# Side-chain changes at the interface of a nanobody designed against ApaG

## The starting design and its pose

The starting design was a 112-residue nanobody (VHH), modelled against a face of the protein ApaG made up of β-strands and neighbouring loops.

Target sequence: MDEQWQELKGLSVQVSEVLYVPTLEAPEEKPHPFVYFVDIINDSDEQVTLHGRKWVVREHNGETTVLEGDGIVGQRPVLPPKDRYSYNSYHVLAGSGTACGAFYGVTDSGRRVFVAIPEFGMAVPDWV

Starting nanobody sequence: EVQLVESGGGLVQAGGSLRLSCVASGISISRRLLAWYRQPPGNERDWVATIVDRLPLYADSVKGRFTVSRDNAKNTLYLQMNSLEPEDTATYYCWDHRREIWGQGTLVTVSS

Modelled complex:
Amino acid sequence: MDEQWQELKGLSVQVSEVLYVPTLEAPEEKPHPFVYFVDIINDSDEQVTLHGRKWVVREHNGETTVLEGDGIVGQRPVLPPKDRYSYNSYHVLAGSGTACGAFYGVTDSGRRVFVAIPEFGMAVPDWV
Amino acid sequence: EVQLVESGGGLVQAGGSLRLSCVASGISISRRLLAWYRQPPGNERDWVATIVDRLPLYADSVKGRFTVSRDNAKNTLYLQMNSLEPEDTATYYCWDHRREIWGQGTLVTVSS
């Protein structure tokens, strides 16, 4: 059965840090890495197992990259009620841009849920 | 072949200290985003610390007690753990975001 994805009241995402880290390994055509720190916060009464993520990276030059993957940090974290899951990763860009997206999961009652990732900026410093 | 090998775990009394090492091979840690995670018994792997260039970042539960650092010449990521508490008992893992790999883990047991 193809169930519709629903938001879960109390499930939210915060992006606490975004850092420009040009020393990280990056492809020649996208030389600008941005490290981001994410908290996935479950203030609901339900347990959620996180299954994957979708990212939409929009560069100021008009290019859009969609990134999808199973798991978070190579895991499918079980996020109990009133708990949080934190991790960090990075995106590589050709210039400045923004990111948004969603995490996807399933509650212990079997409902398919998602949580939006609030848009955040990734600005190449002027001195570059 | 890329490998991450953690070491330095063991049994320690509350209030004690340990230093964990994550030795990388097949990659240069100076250009990688590596992080420490820990998995308490029966729980998920929780983020502990990441060092971005020279900027260390920590989970709230370990701030002021743990110090992450790296030695690029030894290709090693470190976690200095001070003022250990029983709640710090876990298997500690090193994670490489680029390759999406974990090390084998090193067990830290903190007794009261």
């Amino acid at each position: 059965m193809d169930e519709q994805w629903q938001e879960l009241k109390g499930l939210s995402v915060q992006v606490s840090e975004v850092l420009y880290v040009p020393t990280l390994e990056a492809p020649e055509e996208k030389p600008h890495p941005f490290v981001y720190f994410v908290d996935i916060i479950n203030d609901s009464d339900e347990q959620v197992t996180l299954h994957g993520r979708k990212w939409v990276v929009r560069e100021h030059n008009g290019e859009t990259t969609v990134l999808e993957g199973d798991g978070i940090v190579g895991q499918r974290p079980v996020l109990p009620p009133k708990d949080r899951y934190s991790y960090n990763s990075y995106h590589v860009l050709a210039g400045s841009g923004t990111a948004c997206g969603a995490f996807y999961g399933v509650t212990d009652s079997g409902r398919r849920v998602f949580v939006a990732i609030p848009e955040f900026g990734m600005a190449v410093p002027d001195w570059v | 072949e890329v490998q991450l090998v953690e070491s330095g775990g063991g049994l320690v009394q509350a209030g004690g200290s340990l230093r964990l090492s994550c030795v990388a091979s097949g990659i240069s840690i100076s250009r990688r985003l590596l992080a420490w995670y820990r998995q308490p018994p029966g729980n998920e792997r929780d983020w502990v610390a990441t060092i971005v260039d020279r900027l260390p970042l920590y989970a709230d539960s370990v701030k002021g007690r743990f110090t992450v650092s790296r030695d690029n010449a030894k290709n090693t990521l470190y976690l200095q753990m001070n003022s250990l508490e029983p709640e710090d008992t876990a298997t500690y893992y090193c994670w490489d975001h680029r390759r999406e790999i974990w090390g084998q883990g090193t067990l830290v047991t903190v007794s009261s």

Residues are numbered sequentially along each chain, not by an antibody scheme. All structures were computed, and every statement about binding came from a prediction of interface quality rather than a measurement.

In CDR1, binder R31 and R32 engaged target E25, while binder L33 lay among target L24, V35, S89 and Y90. CDR2 covered target L19, V21 and F37 and formed hydrogen bonds to T23 and N88. In CDR3, binder H97 ran alongside target N88 to Y90, and binder R98 and E100 formed salt bridges with target E25 and R53, respectively. The framework also took part, meeting target F37, S86 and the loop from V73 to V78.

Each variant was built on, and compared with, the current lead, meaning the best design up to that point.

## CDR2 and the strand surface

For the L57W variant, binding to the target was predicted to improve over the starting design. The binder's leucine in CDR2 had touched only target F37, whereas tryptophan also reached E17 and L19. Its broad ring probably covered more of this largely nonpolar patch. Elsewhere, binder R31 gained contact with target L24, while binder T50 and L55 lost contact with target F37 and L19, respectively, and binder H97 lost a hydrogen bond to target N88. L57W became the current lead.

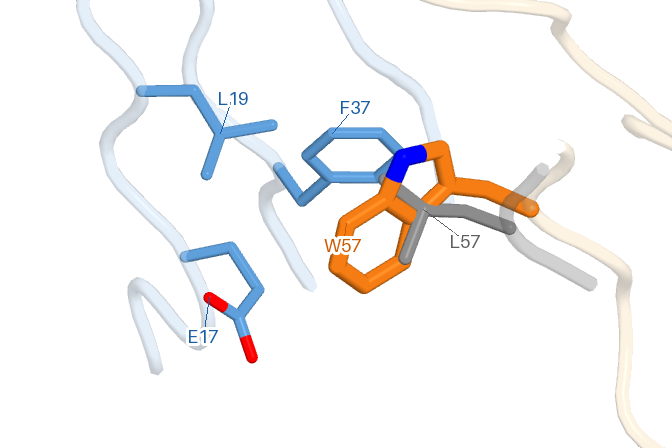
L57W beside target E17, L19 and F37, with the old side chain in gray, the new one in orange and target residues in blue. Here and below, any dashes link polar atoms that lie close in one sampled model; a bond that most other predictions lack is treated as absent in the text.

## CDR1 and CDR2 along the target loop and adjacent strands

With S30T, predicted binding was essentially unchanged relative to the current lead. The CDR1 serine only grazed target T23, and threonine made no consistent contact, so its extra methyl group apparently had nothing to rest against. The salt bridge from binder R98 to target E25, also seen in the starting design, reappeared. The change was not kept.

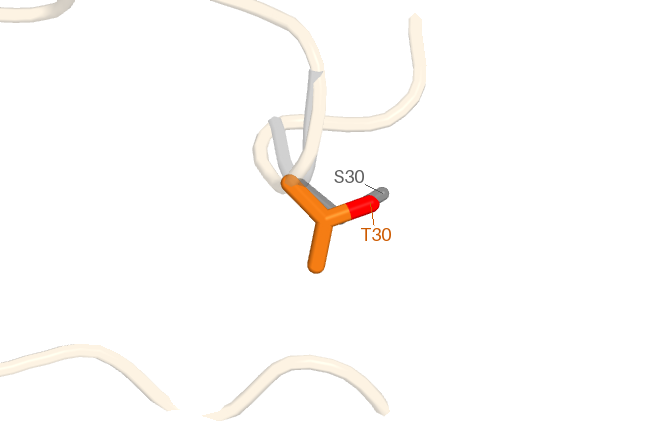
S30T, with no target residue near enough to be drawn.

In silico, the affinity of the L33Q variant fell far below that of the current lead. Glutamine at this CDR1 position still touched target L24, V35 and S89 and added a hydrogen bond to N88, but it lost Y90. Binder R31, W47 and T50 also lost contact with target L24, S86 and N88, respectively. The hydrogen bond probably could not repay the cost of placing a polar amide among nonpolar side chains. Leucine was retained.

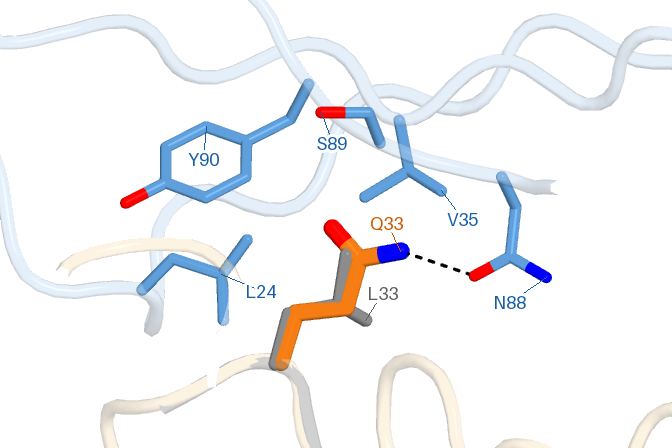
L33Q among target L24, V35, N88, S89 and Y90.

Our calculations indicated that L33G strongly disfavored complex formation, and it was set aside. Where leucine had met target L24, V35, S89 and Y90, glycine only brushed L24, and binder W57 lost contact with target E17. Removing the side chain presumably left a gap in the interface and may also have loosened CDR1.

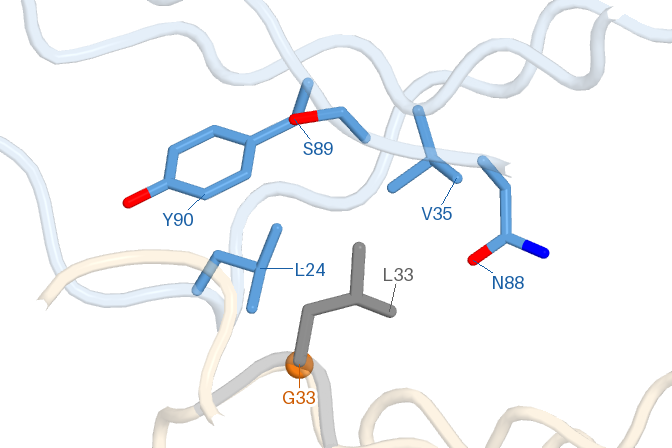
L33G with target L24, V35, N88, S89 and Y90.

For the D53E variant, modelled binding stayed about the same. In the current lead, this CDR2 aspartate made only glancing contact with target V21 and T23. The longer glutamate rested on V21 and hydrogen-bonded to T23, and the salt bridge between binder R98 and target E25 appeared. However, binder R31 lost target L24 and binder V52 lost target V35. These shifts may have offset one another, and the lead did not change.

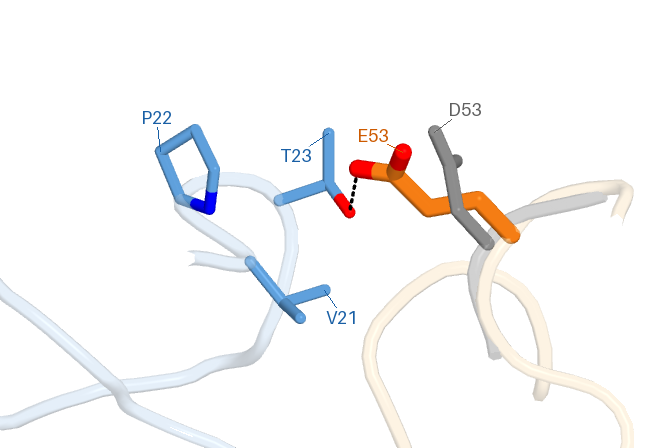
D53E next to target V21, P22 and T23.

With D53Y, predicted binding deteriorated relative to the current lead. Tyrosine lay against target T23 without the hydrogen bond that glutamate had made, and binder R31 again lost target L24. A bulky ring may have fitted poorly beside this loop, although the contacts did not clearly explain the decline. Aspartate was kept.

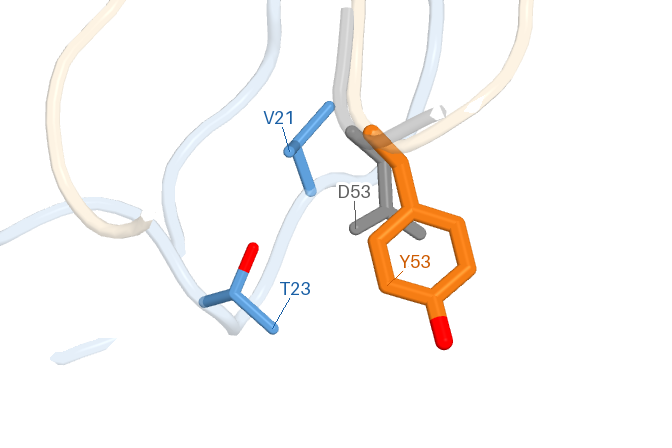
D53Y next to target V21 and T23.

The computed affinity of the S30E variant was on par with that of the current lead. Like threonine, glutamate gave up serine's marginal contact with target T23 and found no lasting partner. The position seemed to lie outside the interface, where even an added charge mattered little. The change was not adopted.

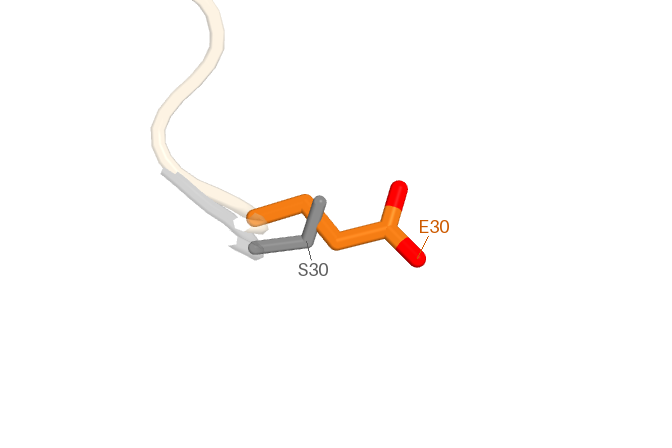
S30E, with no target residue within drawing range.

Calculations on L33I indicated that it greatly disfavored the complex, and it was discarded. Isoleucine kept target L24, V35 and Y90 but lost S89, and a backbone hydrogen bond between binder R45 and target Y85 disappeared. The two isomers are similar in size and hydrophobicity, so the result pointed to shape: isoleucine branches at the β-carbon, one atom nearer the backbone than leucine. The modest contact changes did not by themselves account for so large a drop.

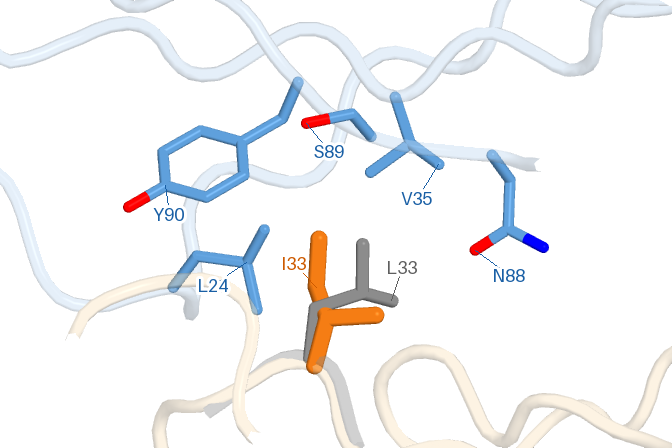
L33I among target L24, V35, N88, S89 and Y90.

For the L33V variant, binding was predicted to deteriorate sharply. Valine, also β-branched but shorter, reached only target L24 and left V35, S89 and Y90. Binder H97 regained a hydrogen bond to target N88 and binder R98 met target Y90, but these apparently could not make up for an underfilled site. The current lead stood.

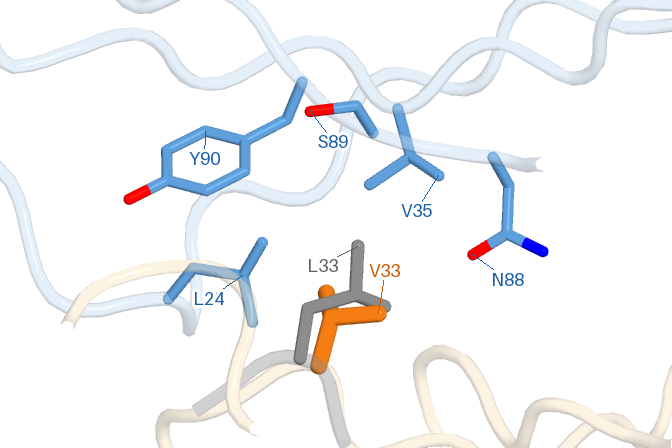
L33V with target L24, V35, N88, S89 and Y90.

With L33W, modelled binding was far weaker than in the current lead, and the change was dropped. Tryptophan contacted target L24, V35, N88 and Y90 but not S89, and the surrounding interface rearranged. Binder W47 moved from target S86 to N88, while binder T50 lost both its contact and its hydrogen bond with N88. Binder V52 and W57 picked up target L24 and V21, respectively. The ring was probably too large to fit without displacing its neighbours.

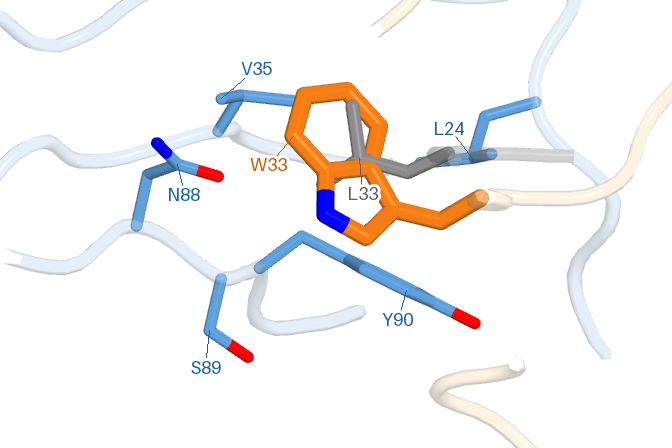
L33W among target L24, V35, N88, S89 and Y90.

## CDR3 and the strand at target N88 to Y90

In silico, the affinity of the H97D variant improved over that of the current lead. The CDR3 histidine had hydrogen-bonded to the backbone of target N88 and lain against S89 and Y90. Aspartate gave up N88 and Y90, staying against S89 and forming a hydrogen bond with it, while binder R31 lost target L24. A compact carboxylate is a good hydrogen-bond acceptor and may have suited the serine better than an imidazole ring did, though the contacts alone did not establish why. The change was carried forward, making L57W+H97D the current lead.

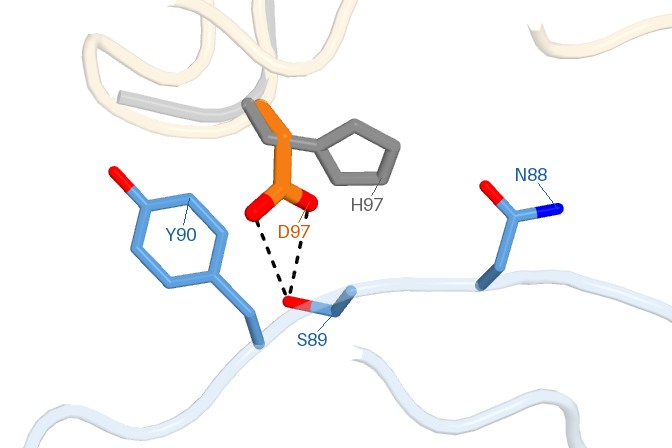
H97D beside target N88, S89 and Y90.

## CDR1 and CDR2 around target V21 to E25

Our calculations indicated that D53E, now made on L57W+H97D, was again neutral toward complex formation. As before, glutamate replaced aspartate's faint contacts by resting on target V21 and hydrogen-bonding to T23, while binder V52 lost target V35. The same trade thus appeared in both backgrounds, and the change was not kept.

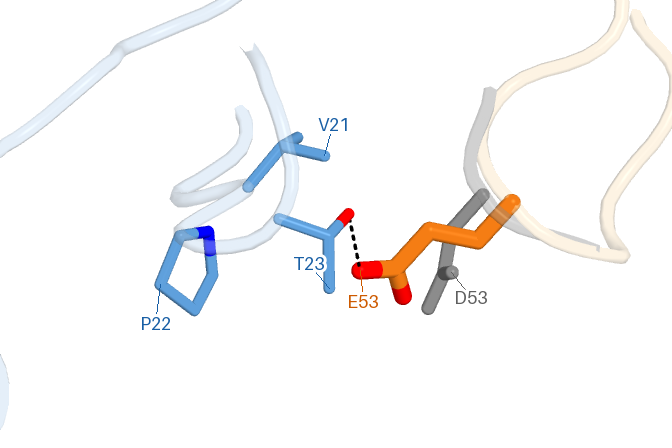
D53E with target V21, P22 and T23.

For the D53T variant, binding was predicted to persist largely unchanged. Threonine sat against target T23 and hydrogen-bonded to it. Binder R31 and V52 both gained contact with target L24, and R31 also bonded to its backbone. In exchange, binder R45 lost its backbone hydrogen bond with target Y85, and binder W47 and V52 lost target S86 and V35, respectively. The contacts appeared to be redistributed without net benefit, so aspartate remained.

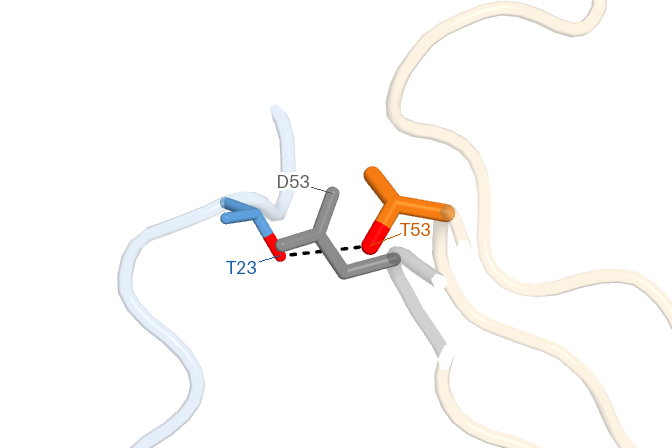
D53T beside target T23, with the earlier binder superimposed on the new pose.

With R32K, computed binding matched that of the current lead. The CDR1 arginine had formed a salt bridge with target E25, whereas lysine stayed in contact without one. Binder R31 gained contact with target L24 and a hydrogen bond to its backbone, and binder R98 hydrogen-bonded to target Y90. Either these compensated or the salt bridge contributed little while the positive charge remained. Arginine was retained.

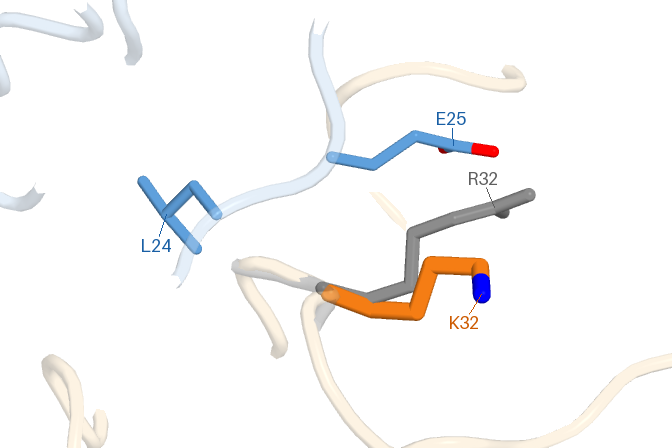
R32K near target L24 and E25.

The computed affinity of the L33D variant fell far below that of the current lead, in which leucine lay against target V35, S89 and Y90. The variant could not be placed reliably on the target, so no contacts could be assigned to aspartate. Burying a short, charged side chain among nonpolar groups would be expected to carry a heavy desolvation cost. The change was rejected.

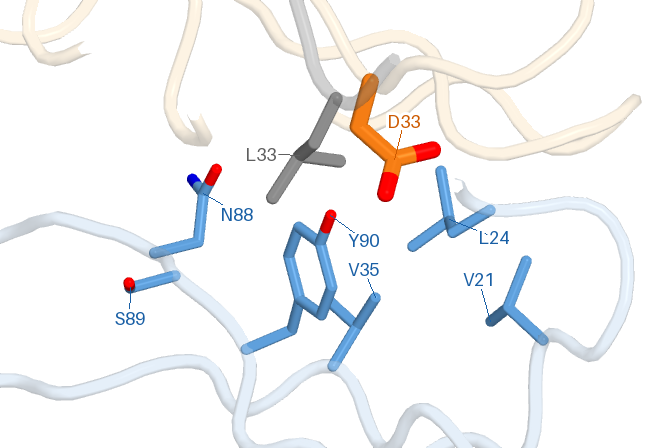
L33D laid onto the earlier design's pose, with target V21, L24, V35, N88, S89 and Y90.

According to our calculations, R31N neither favored nor disfavored the complex. The CDR1 arginine had rested on target E25, whereas asparagine rested on L24, and both made the same backbone-to-backbone hydrogen bond with E25. That bond needs no particular side chain, which probably explained the tolerance. The lead was unchanged.

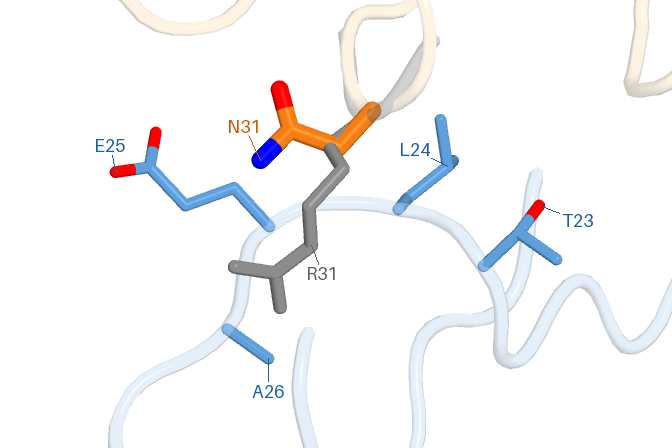
R31N alongside target T23, L24, E25 and A26.

## The resulting complex and the preferences of ApaG

The best design overall was L57W+H97D. Its interface was modelled with confidence, and its predicted binding was far better than that of the starting design.

Final nanobody sequence: EVQLVESGGGLVQAGGSLRLSCVASGISISRRLLAWYRQPPGNERDWVATIVDRLPWYADSVKGRFTVSRDNAKNTLYLQMNSLEPEDTATYYCWDDRREIWGQGTLVTVSS

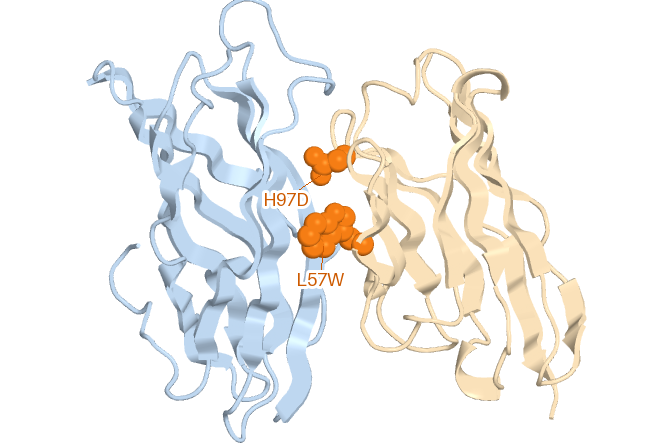
The whole final complex, with ApaG in pale blue, the nanobody in pale orange and the side chains changed by L57W+H97D as orange spheres.

The predictions favored an interface carried by well-fitted nonpolar side chains. Binder position 33 needed leucine against target V35, S89 and Y90, since every smaller, larger, β-branched, polar or charged replacement tried was far worse. At binder position 57, the models preferred a large aromatic, tryptophan, spanning target E17, L19 and F37. At position 97, they preferred a short acidic side chain hydrogen-bonded to target S89. Framework contacts around target V73 to V78 and the salt bridge from binder E100 to target R53 were present in both the starting and final designs, but their importance was not tested.

The edge of the interface was more permissive. Binder position 30 accepted threonine or glutamate, position 31 asparagine, position 32 lysine, and position 53 glutamate or threonine, all without predicted gain. The predictions thus favored keeping L33, W57 and D97 in the binder, while avoiding a bulky aromatic at position 53 and any trade of leucine's fit at position 33 for a hydrogen bond or extra bulk.